Mutating a nanobody against a phage DUF7572 protein

A protein surface that mixes exposed aromatic rings with charged side chains poses an awkward chemical problem: a binder has to cover the rings without stripping water from the charges and leaving them unpaired. The site here was such a surface, formed by strands and loops of a DUF7572 domain-containing protein from an unclassified Caudoviricetes phage. Every structure and binding outcome described here was computed, not measured.

Target sequence: MTIDIAPQARTKIATLVKRDLDGFRGEAHLYHVTDGVHEGYVVVSGVVAFDTGPETYIFPADEHGNVVSWGELAGSFKGDIDHERALRDAGFTISLGELRAA

Starting nanobody: QVQLQESGGGLVQAGSSLRLACAATGSILSLARIGWYRQAPGKQRGMVAIISSLGNTKYADSVKGRFTISRDNAKNTVYLQMNSLKPEDTATYYCHAVSLESLLLPGYDYDYWGQGTQVTVSS

Folding the sequences together gives this model.
């Protein structure tokens, strides 16, 4: 009997949809997000703010990578550019989404 | 569509403190950077202190340790606490902001300036 059942630490999944979105100055990636009941998209944007240093922002977005609200979401942080950290700080488990298929 | 209104300027003696406020109409949460620039007669306008929406700050070397910038998102207001004022701090102080959209998207180069508040520091 296999009994090593770890409880799922998070029900929130972020899956990479598109890397390096066009039209952003910084490093912007599009993720599909779900909590198992709701789903949507976020853009995670890393930027070097020339005067204040690097920052990483999460914004709600549509499926095409357009930001729908410029109020940054929880998980956004200062001091570094780290897209996956922002998502983990927002409570997501990260999925690559693109697995090598046979 | 952000409008900025400065307050708190005045005439003070050297060594005194002042607190400037910049009240914004519209959502301050959409502003990537908001802060203070100053200009004395015959000089170029220069950065004094700026703060990002995430609280990251930068100061001009001439004010480090004496000035502190802070933001209060509930009041849509950014403050500049100016301590140990010197005659060379005499200037018109302008609030300046850049939206997150303008910072992150090319072709949206909108910045906003207040009308300025005078700070005069006498010997």
């Amino acid at each position: 009997m296999t009994i090593d059942i770890a409880p799922q630490a998070r029900t929130k999944i972020a899956t990479l949809v598109k890397r390096d979105l066009d039209g952003f100055r910084g490093e912007a990636h599009l993720y599909h997000v779900t909590d198992g009941v709701h789903e949507g998209y976020v853009v995670v944007s890393g930027v070097v703010a020339f005067d204040t240093g690097p920052e990483t922002y999460i914004f709600p977005a549509d499926e095409h990578g357009n930001v729908v609200s410029w109020g940054e979401l929880a998980g956004s942080f200062k001091g570094d550019i780290d897209h996956e950290r922002a998502l983990r700080d927002a409570g997501f488990t990260i999925s690559l989404g693109e697995l090598r298929a046979a | 569509q952000v409008q900025l209104q400065e307050s708190g300027g005045g005439l003070v003696q050297a060594g005194s403190s002042l607190r400037l406020a910049c009240a914004a109409t519209g959502s301050i949460l959409s502003l990537a950077r908001i802060g203070w620039y100053r200009q004395a007669p015959g000089k170029q306008r220069g950065m004094v202190a700026i703060i990002s929406s995430l609280g990251n700050t930068k100061y001009a070397d001439s004010v480090k340790g004496r000035f502190t910038i802070s933001r209060d998102n509930a009041k849509n207001t950014v403050y500049l606490q100016m301590n140990s004022l010197k005659p060379e701090d005499t200037a018109t102080y302008y609030c300046h902001a850049v939206s997150l959209e303008s910072l992150l998207l090319p072709g949206y180069d909108y910045d906003y300036w207040g009308q300025g508040t005078q700070v005069t520091v006498s010997s």

Numbering is sequential along each chain and follows no antibody scheme. At the start, the nanobody's CDR3 laid L100, L104 and L105 over a hydrophobic patch comprising target F24, V47, Y57, F59 and W70, while its backbone hydrogen-bonded to target R25. In CDR2, S53 and L54 met target E72. Each design was made from, and compared with, the best one so far, called the baseline.

Changing S to A at position 52 and S to D at position 53, both in CDR2, was predicted to weaken binding. Binder S52 had made no persistent contact, but S53 had hydrogen-bonded to target E72, and the mutant could not be placed reliably. An aspartate beside that glutamate would plausibly be repelled, although the two mutations were not separated.

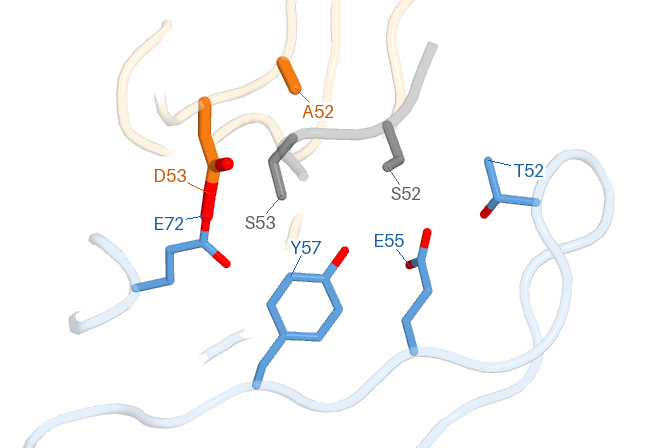
S52A and S53D near target T52, E55, Y57 and E72, with old side chains in gray, new ones in orange and target residues in blue. These views use one predicted model apiece and draw its polar contacts as dashes; some don't hold up in repeat predictions, and the text doesn't count them.

In CDR3, L to Y at position 100 was expected to enhance affinity. The tyrosine kept the leucine's contacts with target Y57, F59 and W70 and also reached E72, forming a hydrogen bond as binder S53 lost its own. A ring with a polar tip seemed well suited to this border between aromatic and acidic surface. This design became the baseline.

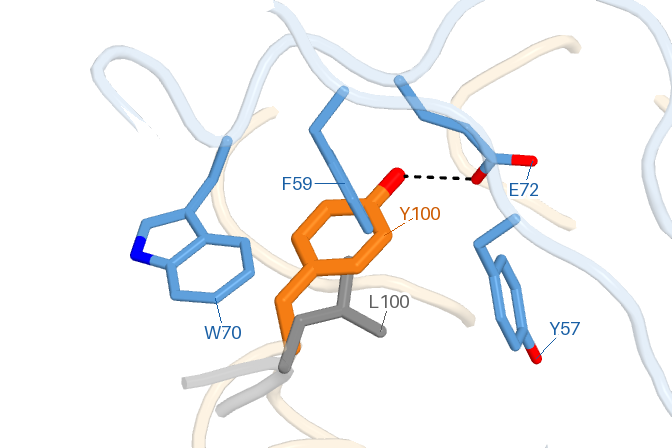
L100Y with target Y57, F59, W70 and E72.

Further along CDR3, P to D at position 106 was predicted to weaken binding. The proline had rested against target G23 and F24, whereas the aspartate found no lasting partner. The loop also shifted, with binder L103 taking over from L104 both the backbone pairing with target R25 and the contact with V47. The lost proline packing may have gone uncompensated in this background.

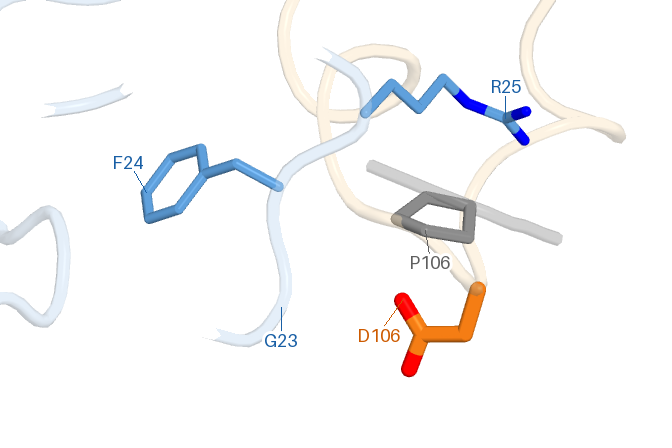
P106D with target G23, F24 and R25.

Combining S to Q at position 52 with P to D at position 106 was expected to reduce affinity. The glutamine reached target K78, but the aspartate again gave up the proline's contacts, and binder Y110 let go of target R25. Since the aspartate alone had already been unfavorable, the glutamine's share was unclear.

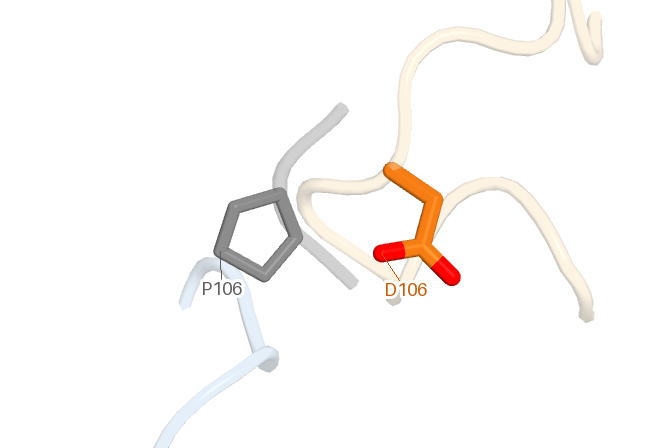
P106D, with the old binder laid onto the new pose and no target residue close enough to be drawn.

Stronger binding was predicted for S to V at position 53 together with L to A at position 54. The valine only brushed target W70, G71 and E72, but the alanine stayed against E72 and added a backbone hydrogen bond to it. Binder S52 and N56 now bonded to E72 as well, and framework Y37 to target D51. CDR2 appeared to have settled around the glutamate, and both mutations were carried into the new baseline.

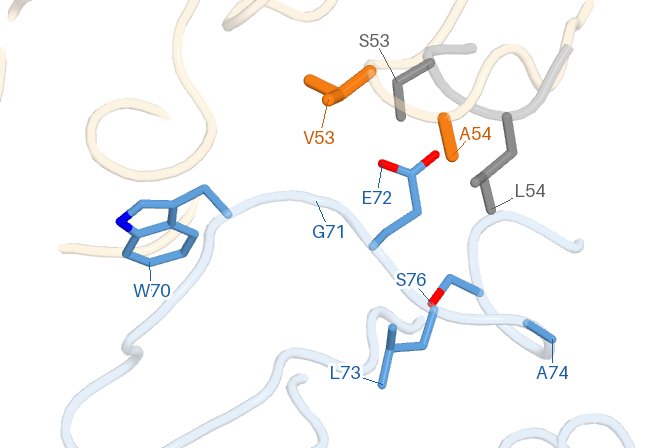
S53V and L54A with target W70, G71, E72 and S76.

Mutating Y to I at position 100 was expected to reduce affinity. Isoleucine retained target F59 and W70 but lost Y57 and E72, and binder R33, in CDR1, lost its hydrogen bond to Y57. The shorter, beta-branched side chain probably could not span the patch.

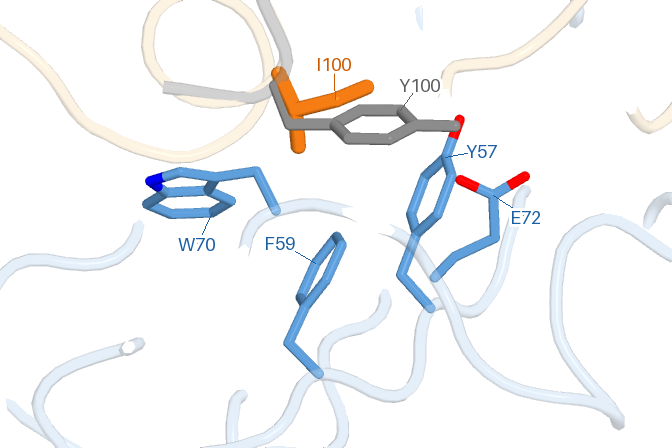
Y100I with target Y57, F59, W70 and E72.

Reverting V to S at position 53 was predicted to weaken binding. Neither residue made much contact itself, yet with serine the bonds from binder N56 to target E72 and from binder Y37 to target D51 disappeared. With A54 held constant, this showed that the valine contributed, perhaps by positioning the loop.

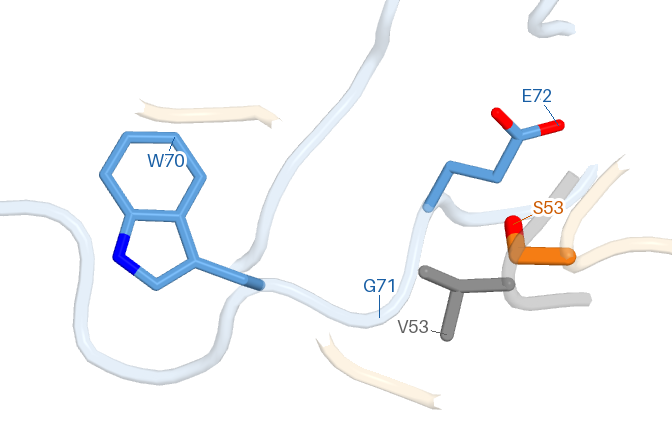
V53S with target W70, G71 and E72.

For Y to F at position 100, the prediction was much weaker binding. Phenylalanine lacks only the hydroxyl that had bonded to target E72, yet no dependable pose emerged. A ring left beside the carboxylate with no hydrogen bond to offer may have been costly, but there were no contacts to confirm this.

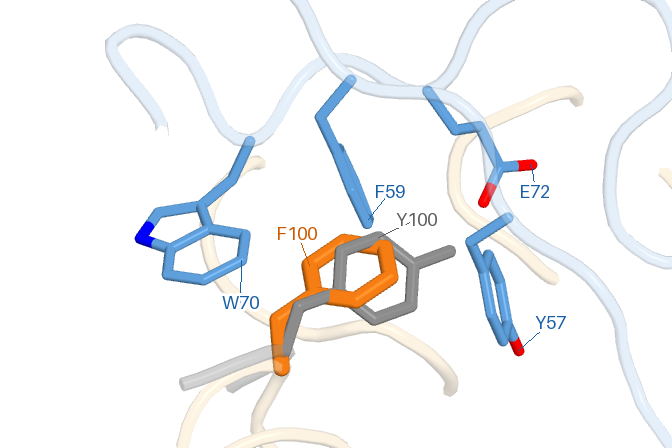
Y100F with target Y57, F59, W70 and E72.

Back in CDR2, S to V at position 52 was expected to reduce affinity. In this baseline the serine lay against target F77 and hydrogen-bonded to E72. Valine touched both but could not supply the bond, and binder N56 lost its bond to E72 too, suggesting that the glutamate needed polar partners here.

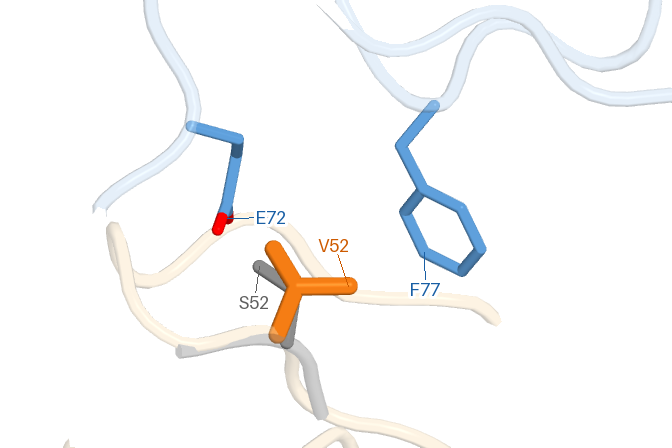
S52V with target E72 and F77.

Weaker binding was predicted for V to N at position 53. The asparagine only grazed target E72, and binder S52 and N56 both stopped bonding to it. Binder R33 gained a salt bridge to target E55, evidently not enough to compensate. As with serine, a polar residue here seemed to unsettle its neighbors.

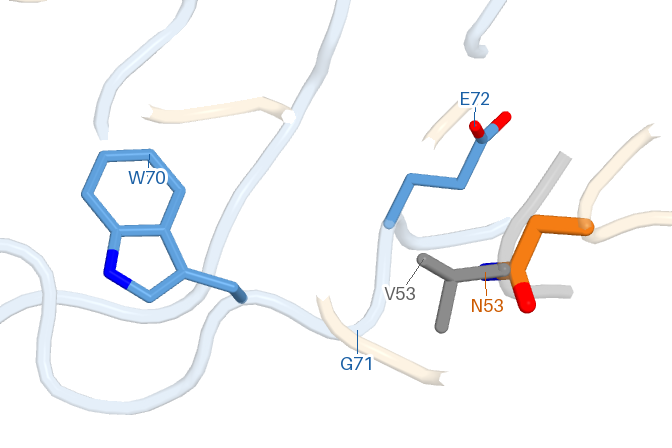
V53N with target W70, G71 and E72.

Changing L to S at position 104 and L to E at position 105 was expected to reduce affinity sharply. Binder L104 had covered target V47, Y57 and F59, L105 had covered F24 and W70, and both had bonded to R25 through the backbone. The mutant had no credible placement, probably because a small polar residue and an acid could not bury that patch. The loss could not be apportioned between them.

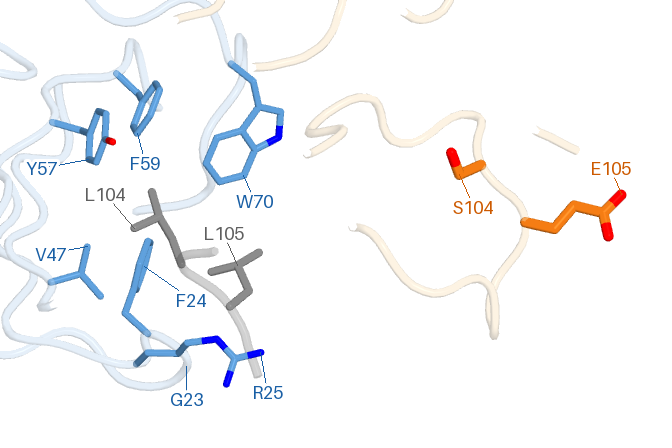
L104S and L105E laid onto the earlier design's pose, with target F24, R25, V47, Y57, F59 and W70.

Pairing Y to F at position 100 with P to D at position 106 was predicted to weaken binding greatly. The phenylalanine held only target W70, having lost Y57, F59 and E72, and the aspartate had no stable partner. The phenylalanine alone had also fared very poorly, so this said little about the aspartate.

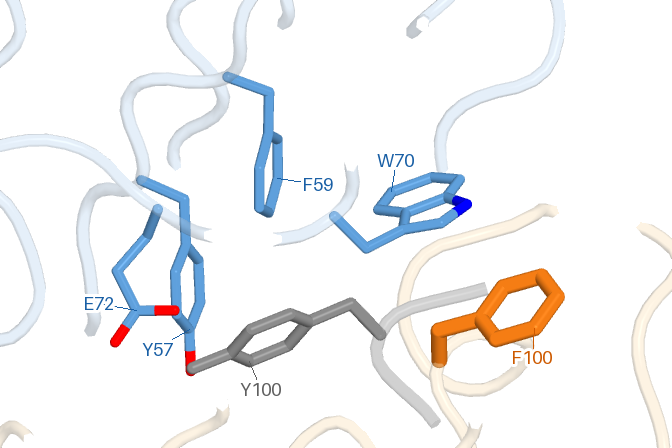
Y100F with target Y57, F59, W70 and E72.

Restoring the original residue, Y to L at position 100, was expected to leave affinity about unchanged, and the baseline kept its tyrosine. Leucine gave up target W70 and E72 but held Y57 and F59, while binder L104 picked up W70. The bond from position 100 to E72 was therefore not indispensable, perhaps because CDR2 now satisfied the glutamate.

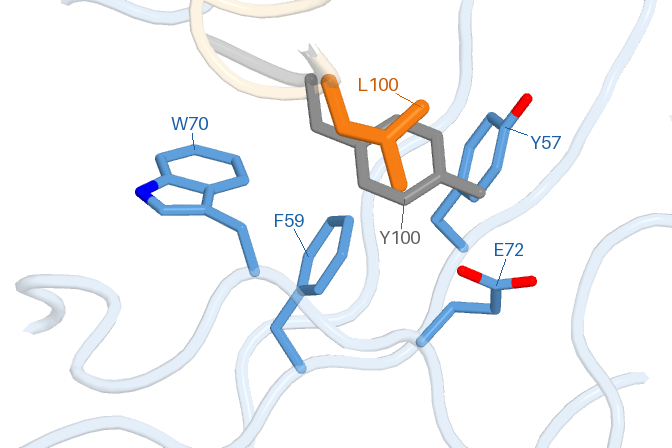
Y100L with target Y57, F59, W70 and E72.

Made alone on the baseline carrying V53 and A54, P to D at position 106 was predicted to strengthen binding greatly. The aspartate again formed no lasting contact, and binder L103 again replaced L104 in pairing with the backbone of target R25. In CDR1, L31 gained target W70 and R33 gained target T52. Removing the proline may have freed CDR3 to adopt a register that suited the altered CDR2, but the contacts did not fully explain why a similar shift had been unfavorable earlier. This design became the baseline.

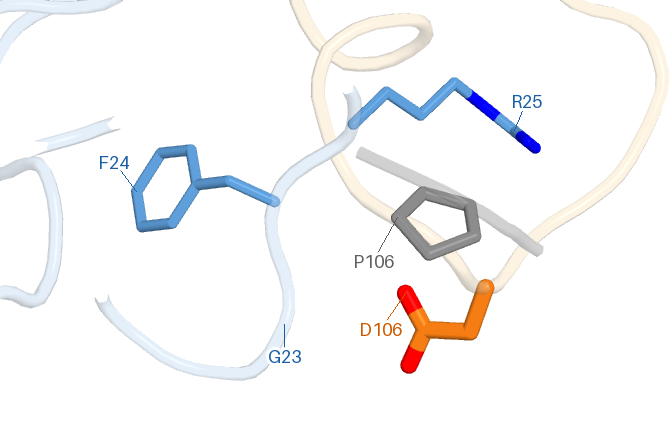
P106D with target G23, F24 and R25.

A large drop in affinity was expected from S to F at position 52. The serine had fitted against target F77 while bonding to E72, and the mutant could not be positioned with any certainty. The ring offered no hydrogen bond and was probably too bulky for the space.

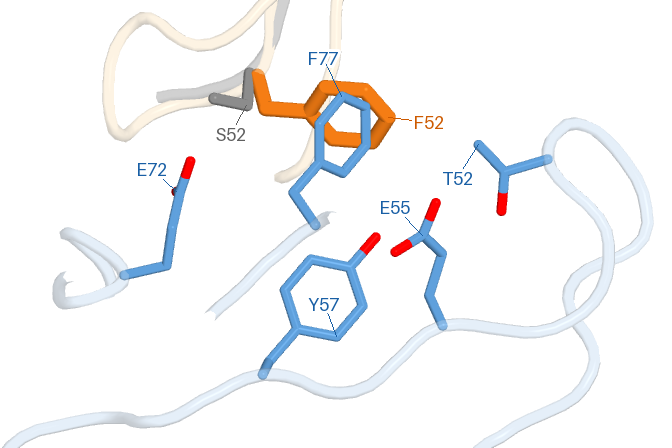
S52F laid onto the earlier design's pose, with target T52, E55, Y57, E72 and F77.

At the end of CDR2, K to N at position 58 was predicted to weaken binding substantially. The lysine had formed a salt bridge with target E55 and lain along F77. The shorter, neutral asparagine did neither, making only glancing contact with target K78, and binder S52 and N56 also came away from F77. Both charge and length probably mattered.

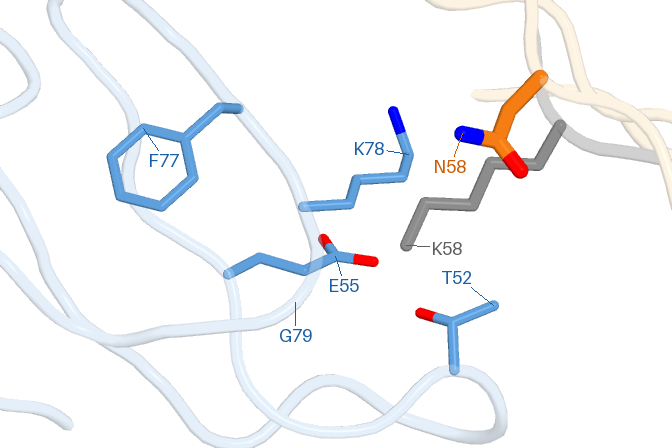
K58N with target T52, E55, F77, K78 and G79.

With D106 in place, V to S at position 53 was expected to reduce affinity markedly. Both residues merely skimmed target W70, G71 and E72, but with serine, binder A54 lost its backbone bond to E72 and R33 left target T52. The valine's role again looked indirect.

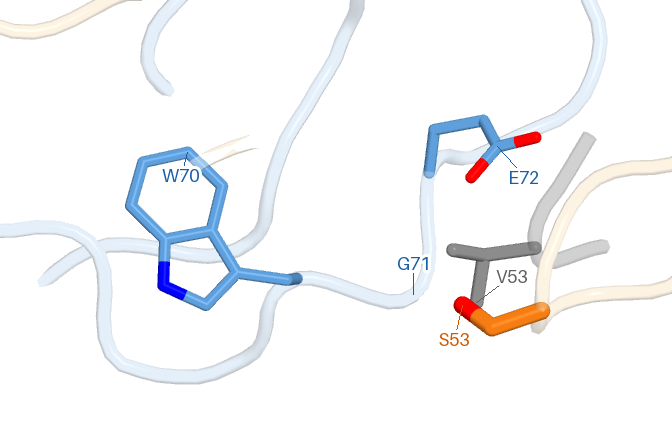
V53S with target W70, G71 and E72.

Mutating Y to T at position 100 was predicted to weaken binding. Threonine kept only target W70, and although binder L103 spread onto Y57 and W70, L31 lost its contact with the tryptophan. Like isoleucine, this beta-branched residue seemed unable to reach target Y57.

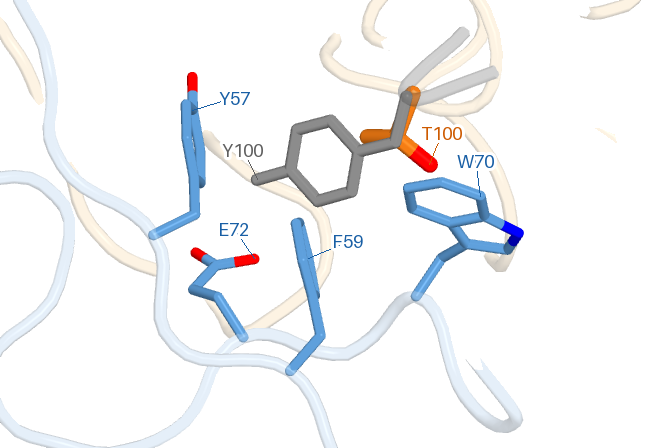
Y100T with target Y57, F59, W70 and E72.

For S to L at position 52, affinity was expected to fall steeply, and no trustworthy pose was obtained. As with valine and phenylalanine, the hydroxyl that bonded to target E72 was gone, and the added bulk probably crowded the space beside target F77.

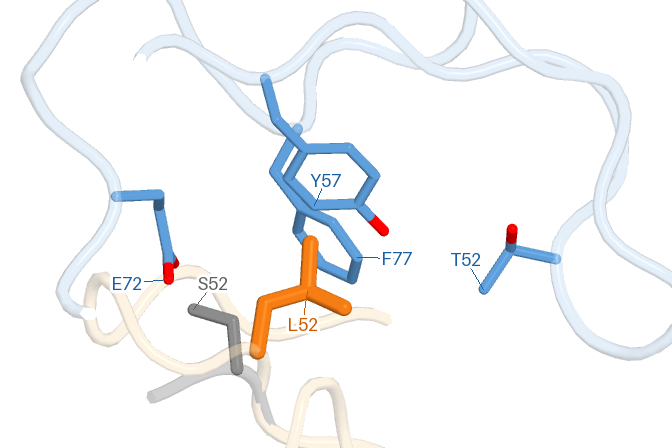
S52L laid onto the earlier design's pose, with target T52, Y57, E72 and F77.

The best design overall carried four mutations: S to V at position 53, L to A at position 54, L to Y at position 100 and P to D at position 106. Its interface was modelled with confidence, and it was predicted to bind far more strongly than the starting nanobody.

Best design: QVQLQESGGGLVQAGSSLRLACAATGSILSLARIGWYRQAPGKQRGMVAIISVAGNTKYADSVKGRFTISRDNAKNTVYLQMNSLKPEDTATYYCHAVSYESLLLDGYDYDYWGQGTQVTVSS

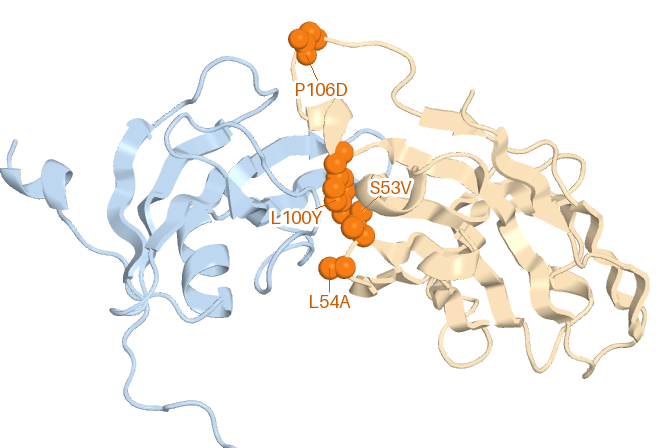
The whole final complex, with the target in pale blue, the binder in pale orange and the side chains that differ from the start as orange spheres.

The predictions favored a binder that covered the target's hydrophobic patch with CDR3 while supplying partners for the neighboring acids. Leucines at binder positions 103 to 105 lay over target F24, V47, F59 and W70, with their backbone bonded to G23 and R25, and making 104 and 105 polar together was strongly disfavored. Position 100 did best with a side chain that reached both target Y57 and F59. Tyrosine did so and also bonded to E72, leucine matched it in one background, and isoleucine, threonine and phenylalanine fell short.

In CDR2, the predictions favored a small hydrogen-bond donor at position 52, joining N56 and the A54 backbone around target E72, and a lysine at 58 for target E55 and F77. The mutations to avoid were hydrophobic or bulky residues at 52, polar ones at 53 and loss of that lysine. Valine at 53 and aspartate at 106 were preferred despite making little or no contact, probably for their effect on loop shape, and the aspartate was favored only once V53 and A54 were present alongside Y100.